The target is an Apea-like HEPN domain-containing protein from Pseudomonadota.

Target sequence: MIQLQDYFRSRVSQAAYDLFAVFSRFEYAMKKGGFRRGENADAAWTKFANHLPADIFPRLRATSDVAIYFDAPPDRLVADTGEGVRWSGKPTTPTTMPELLDCIKIARNNLFHGDKRHDNRRDTELMVAALFVLNHIYESIEYDPKFDAFISEMEYGL

Starting minibinder: NEIFRQVMAELREAIRTLADAEANGERPSAEDMENFAFFYFMFLLMVAEAFANGDSDDLKNDPEFQELYDLAKKEASKYFGLDDVADFIFDRYR

The two are predicted to dock like this:
Amino acid sequence: MIQLQDYFRSRVSQAAYDLFAVFSRFEYAMKKGGFRRGENADAAWTKFANHLPADIFPRLRATSDVAIYFDAPPDRLVADTGEGVRWSGKPTTPTTMPELLDCIKIARNNLFHGDKRHDNRRDTELMVAALFVLNHIYESIEYDPKFDAFISEMEYGL
Amino acid sequence: NEIFRQVMAELREAIRTLADAEANGERPSAEDMENFAFFYFMFLLMVAEAFANGDSDDLKNDPEFQELYDLAKKEASKYFGLDDVADFIFDRYR
Repeated sequence: MIQLQDYFRSRVSQAAYDLFAVFSRFEYAMKKGGFRRGENADAAWTKFANHLPADIFPRLRATSDVAIYFDAPPDRLVADTGEGVRWSGKPTTPTTMPELLDCIKIARNNLFHGDKRHDNRRDTELMVAALFVLNHIYESIEYDPKFDAFISEMEYGL
Repeated sequence: NEIFRQVMAELREAIRTLADAEANGERPSAEDMENFAFFYFMFLLMVAEAFANGDSDDLKNDPEFQELYDLAKKEASKYFGLDDVADFIFDRYR
């Protein structure tokens, strides 16, 4: 047990696991809290983002803690010809809250690139910034009645 | 790979724990769901690494792996949005 945790922490940063856990917790709470789309996670995240206070995105746009998502947004891994993967070369700078959250989902999915030689320093920066975004959202909606069910599920078993 | 077998065994046990709670009409605890998420994260990292190293055909043809993959994806889709990650891994290497 302890060996497994230590083994995997040597392969991925703490920020990467923390984002995976927090992002998964958000998705769980969204499904229970009325932001559910069955198998379509993008639609659930878009619905969630569209209910957020409108001032959240401009504030996140303006902070240095999130700058990496605007200055150097994550690219997508796509299937290559034959076998393997390649980077699409077409990253998208987010201009809305739904687009920013989609970039975070992309960065989370990119953790599963499978390449042991990949320099994960950029991934760590993306994960730290993503955690900042999710924490800011949580703090901004914690007492908002529209999100009572979501917040209750986020706090379940804490 | 011994570590991979250990991760598969832990994931399978985490799935049984969630299923047992459901069979008793209970909601799985937050601790049990977090334990599932941890071993599912490890499992998916190791699957992606194996596929990138050219081992995908061996895994795709292993019925024990295929059963566990399907079971884990089903539990992930119930409690998380993590099923998209599993599809992402498999679609990339097809």

All structures and binding outcomes here are computational predictions, and none has been measured.

Would you expect a binder carrying R27Q and S29A to hold the target more or less avidly than the starting design? About equally, by prediction. In a binder loop, R27 forms a salt bridge with target E153 and a hydrogen bond to Y28. Glutamine gives these up but stays against target Y156 and hydrogen-bonds to it, while A29 loses serine's faint contact with that tyrosine. The salt bridge seems dispensable, and the starting design remains the current lead.

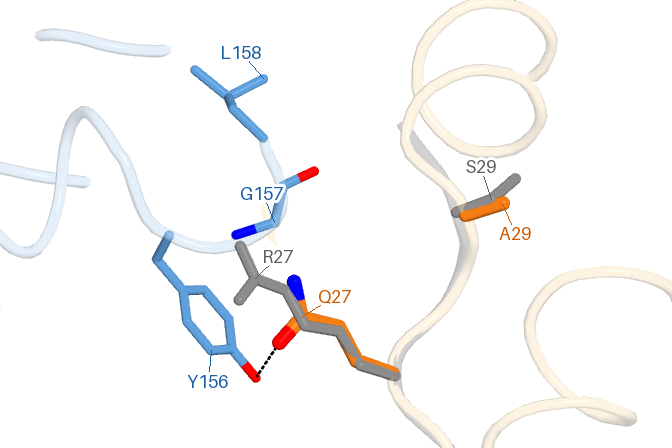
R27Q and S29A near target Y156, G157 and L158, with old side chains gray, new ones orange and target residues blue. In every panel, a dashed line is a polar contact in that particular model; the discussion ignores those that don't recur across predictions.

Do F41Q, L44I and D83F improve predicted binding? No, they make it far worse, and the variant cannot be placed reliably on the target. In the current lead, F41 and L44 on binder helix 2 cover a hydrophobic patch: F41 meets target V12, Y17, F20 and F112, and L44 meets F112. Binder loop residue D83 only grazes target K31. Putting polar glutamine into that patch is a plausible cause, though the substitutions are not separated. None is kept.

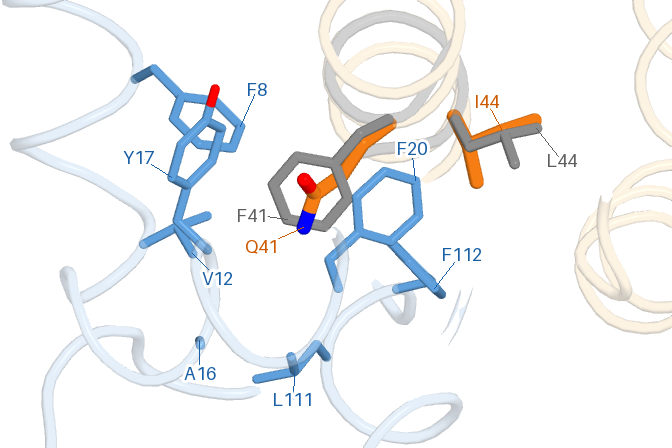
F41Q and L44I beside target V12, Y17, F20 and F112.

Do M46A and R92L leave the target bound more firmly? Yes, more firmly in the model. On binder helix 2, alanine gives up methionine's contact with target F8. On helix 5, R92 reaches only target V85, whereas leucine nestles against target strand residues L77, V78 and V85. A nonpolar side chain probably suits this surface better than a charged one, although either substitution could supply the gain. Both enter the current lead.

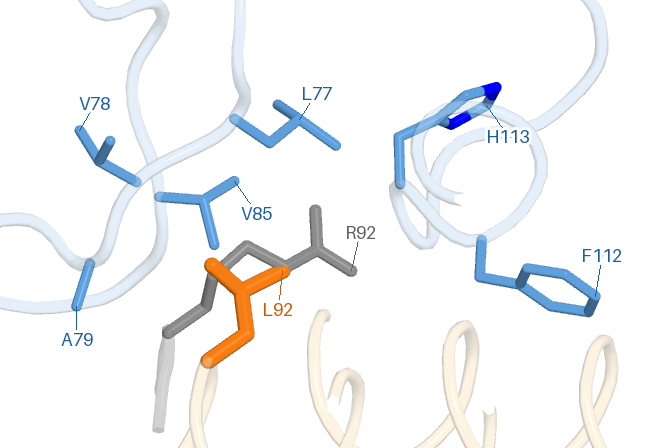
R92L among target L77, V78 and V85.

Up, down or flat: where does R94S send predicted binding? Flat. This is the binder's C-terminal residue, and neither arginine nor serine makes a lasting contact with the target, which probably explains the indifference. The current lead keeps R94.

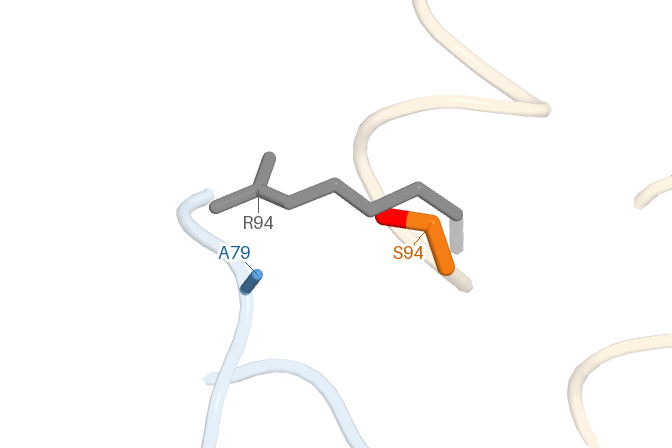
R94S with target A79.

Should the variant with P28E and F88I bind more or less avidly than the current lead? Less avidly, the prediction says. Binder loop position 28 keeps its backbone hydrogen bond to target Y156, but nearby binder M33 loses contact with that tyrosine. On helix 5, F88 rests against target N109, which the smaller isoleucine hardly reaches. Losing proline's rigidity or the ring's reach could each be responsible, and both substitutions are dropped.

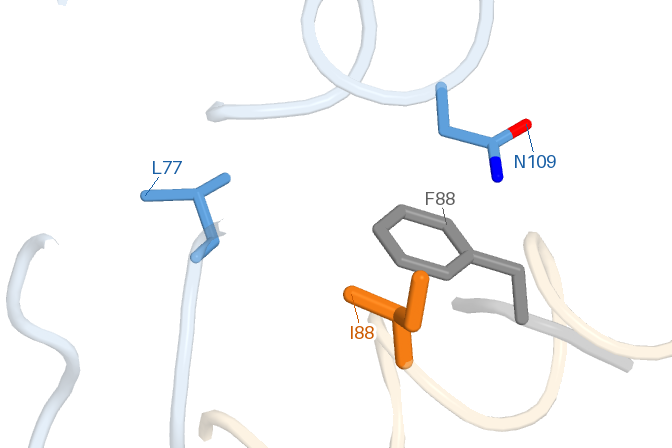
F88I beside target L77 and N109.

Does A48N improve binding in the model? No, it makes it worse. A48, on binder helix 2, sits against target F112. Asparagine keeps that contact and adds a hydrogen bond to the F112 backbone, but binder A52 leaves target G114, and binder Y93 loses its hydrogen bond to the target H113 backbone. The polar amide seems to unsettle its neighbors by more than its new bond repays, so alanine stays.

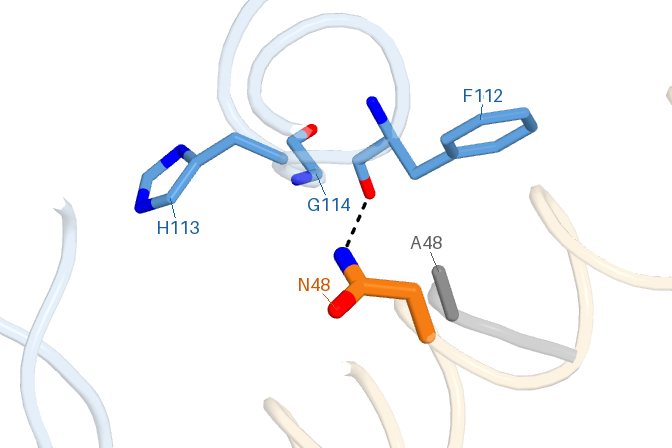
A48N at target F112, H113 and G114.

Is the target expected to be held more firmly with L92F? No, less firmly. Phenylalanine still meets target L77 and V85 but misses V78. Binder Y93 also slips off target V85, while binder Q6 gains a distant contact with target I2. A rigid ring may fit this strand surface less comfortably than leucine does, and the current lead is unchanged.

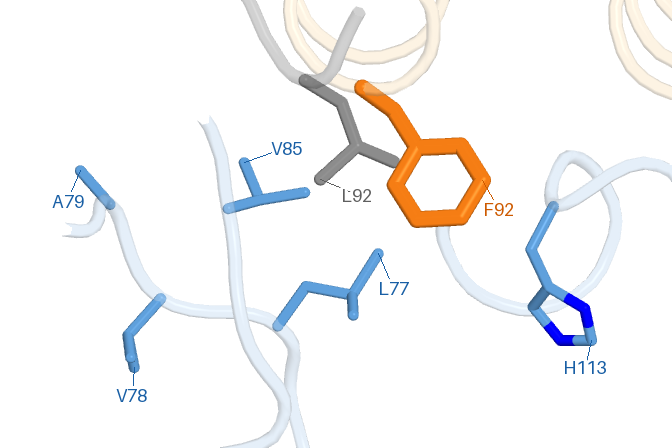
L92F beside target L77, V78 and V85.

Does A37L move predicted binding up, move it down or leave it flat? Up. A37, on binder helix 2, is only just within reach of target Y17 and F20. Leucine extends far enough to lie against target S24, and probably fills spare room at the edge of the hydrophobic patch. This substitution earns its gain alone and joins the current lead.

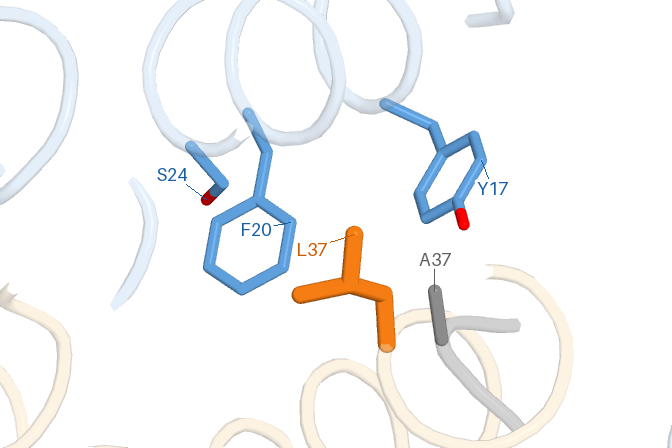
A37L near target Y17, F20 and S24.

How avidly should the L92Q variant bind, compared with the current lead? About as avidly, by computation. Glutamine keeps target L77 and V85, loses V78, and adds contact with H113 and a hydrogen bond to the F112 backbone. Binder Y93 meanwhile loses its hold on target V85 and the H113 backbone. Gains and losses appear to cancel, so position 92 need not be strictly hydrophobic, and losing V78 cannot by itself explain phenylalanine's result. Leucine stays.

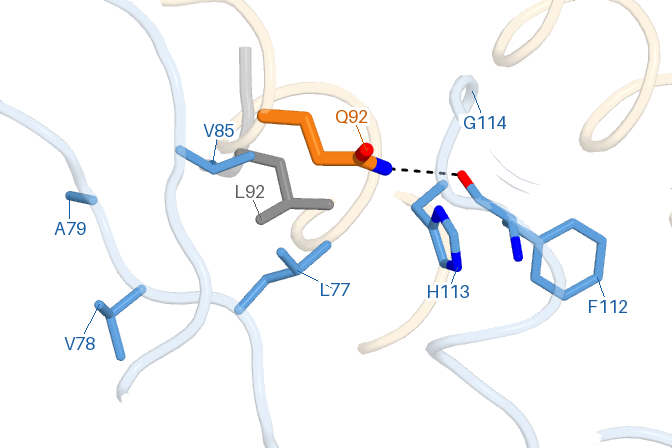
L92Q among target L77, V85, F112 and H113.

Do A30I and V85D strengthen the predicted binding? No, they weaken it. At the start of binder helix 2, isoleucine swaps alanine's contact with target Y156 for one with G157. On helix 5, binder V85 lies against target R108 and F112; aspartate forms a salt bridge with R108 but abandons F112. Binder F41 picks up target L111. A charge beside the hydrophobic patch may cost more than the bridge returns, though A30I could share the blame. Neither is retained.

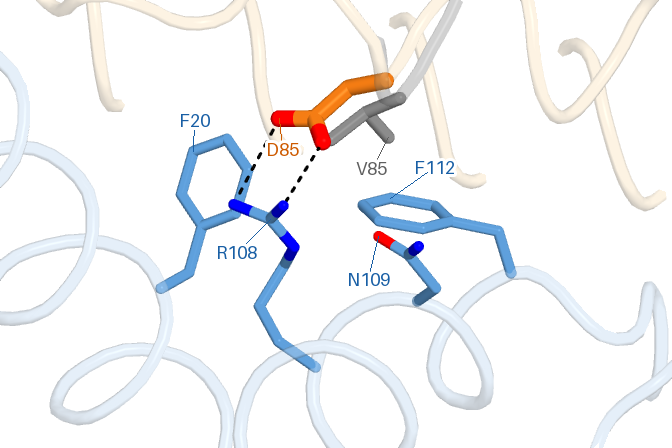
V85D beside target R108 and F112.

Do R27K and A48V give a firmer hold on the target? No, the modelled hold is about as firm as before. Lysine keeps contact with target Y156 and loses arginine's bonds to Y28 and E153, along with a potentially repulsive approach to target K32. Valine stays on target F112 and also reaches G114, while binder Q6 and A46 gain hydrogen bonds to target Q3 and Y7. Position 48 appears to tolerate a small nonpolar side chain better than asparagine, but the current lead stands.

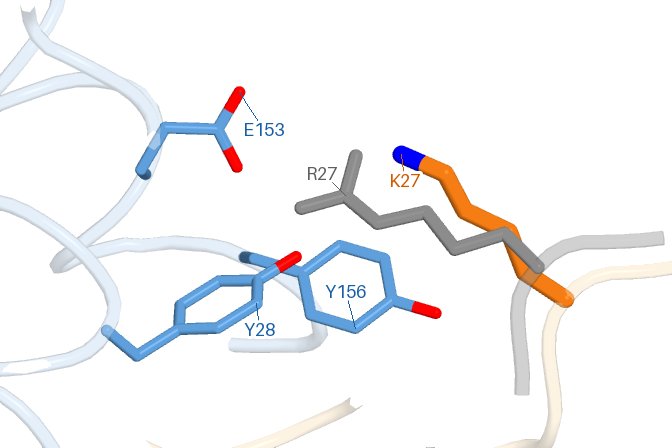
R27K near target Y28, E153 and Y156.

With I3M, R27P and K78R together, is predicted binding up, down or flat? Up. On binder helix 1, methionine meets the same target L4 and Y7 as isoleucine. Proline sheds R27's polar contacts, including the approach to target K32, and only skims Y156. On helix 4, R78 loses lysine's backbone hydrogen bond to target K31 and just brushes Y28. Elsewhere, binder L37 gains target Y17, and A46 gains a backbone hydrogen bond to target Y7. The substituted residues' own contacts do not explain the gain; helix 2 may simply seat better. All three pass into the current lead.

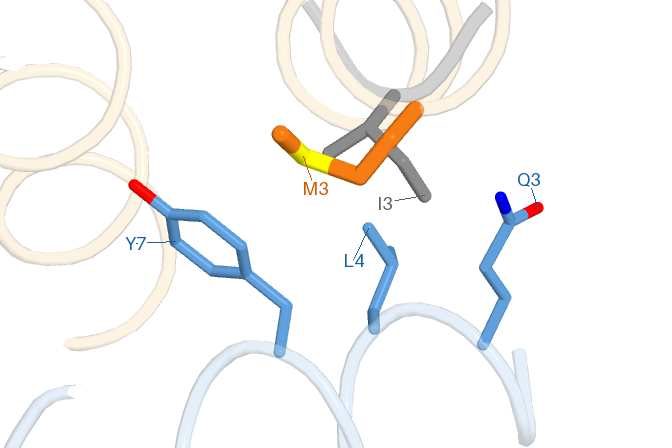
I3M beside target Q3, L4 and Y7.

Would you expect the F41T variant to bind more or less avidly? Far less avidly, according to the prediction. Binder F41 is surrounded by target F8, V12, A16, Y17, F20 and F112. Threonine no longer reaches V12 or A16, binder L44 comes away from target F20, and binder D83 loses its salt bridge to target R36. A small polar side chain probably leaves this hydrophobic pocket underfilled, which also fits the round containing F41Q. Here the substitution acts alone, marking F41 as an anchor, and phenylalanine stays.

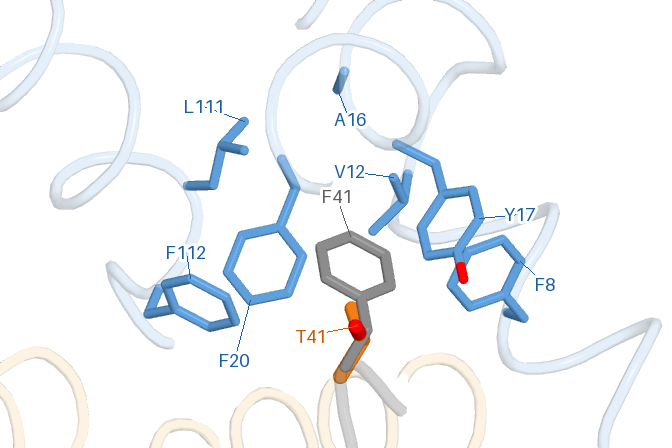
F41T among target F8, V12, A16, Y17, F20 and F112.

Do G81K, L92M and R94K improve computed binding? No, they make it far worse, and the binder shifts on the target. Binder loop residue G81 lies lightly against target S24, E27 and Y28, whereas K81 ends up at I2 and Q3. M92 is off the target strands altogether, and position 94 remains out of contact. Binder M42, A46 and E49 lose contacts with target L4, Y7 and K116, respectively. Lysine may not fit where glycine did, but this round cannot single it out. All three are discarded.

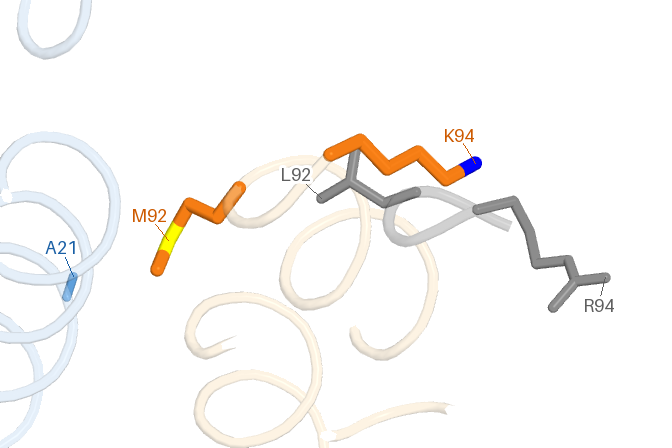
L92M and R94K, with the old binder overlaid on the new pose and target A21 drawn.

Are A46S and L92Y expected to leave the target more firmly bound? No, much less firmly. Serine loses A46's backbone hydrogen bond to target Y7. Tyrosine keeps leucine's partners, adds target A79 and hydrogen-bonds to the target L77 backbone. Yet binder L37 loses target Y17, and binder E49 and D83 lose their bonds to target Y7 and R36. As with L92F, a ring here may disturb the wider fit, although serine could contribute. Neither is carried forward.

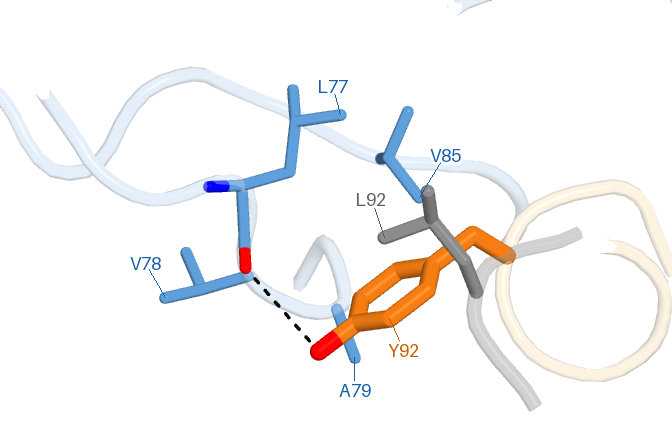
L92Y against target L77, V78, A79 and V85.

The best design overall is therefore the current lead, carrying I3M, R27P, A37L, M46A, K78R and R92L. It is predicted to bind far better than the starting design, with a confidently modelled interface.

Final sequence: NEMFRQVMAELREAIRTLADAEANGEPPSAEDMENFLFFYFMFLLAVAEAFANGDSDDLKNDPEFQELYDLAKKEASRYFGLDDVADFIFDLYR

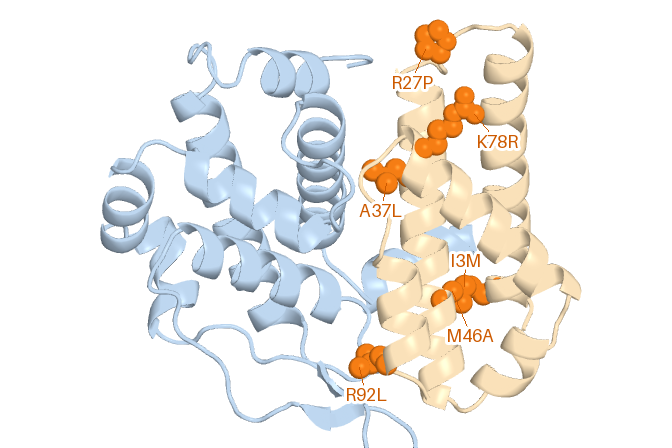
The final complex, with the target pale blue, the binder pale orange and side chains that differ from the start as orange spheres.

The predictions favor a binder that covers the hydrophobic patch around target F8, V12, Y17, F20 and F112. They favor phenylalanine at binder position 41 to fill its center and leucine at 37 to extend the coverage. Binder L44, L45, V85 and I89 surround target F112, with a small nonpolar residue at 48. At the target strands, the best design uses F88 and L92, though glutamine at 92 does about as well. Salt bridges from binder E49, D83 and D84 to target R11, K31, R36 and K105 line the rim, while binder positions 27 and 94 appear permissive.

The predictions disfavor a small or polar residue at binder position 41, asparagine at 48 and aromatic rings at 92. Less certainly, since these came with other substitutions, they argue against aspartate at 85, lysine at 81 and a smaller residue at 88. On this target, a new hydrogen bond or salt bridge does not appear to make up for disturbed hydrophobic packing.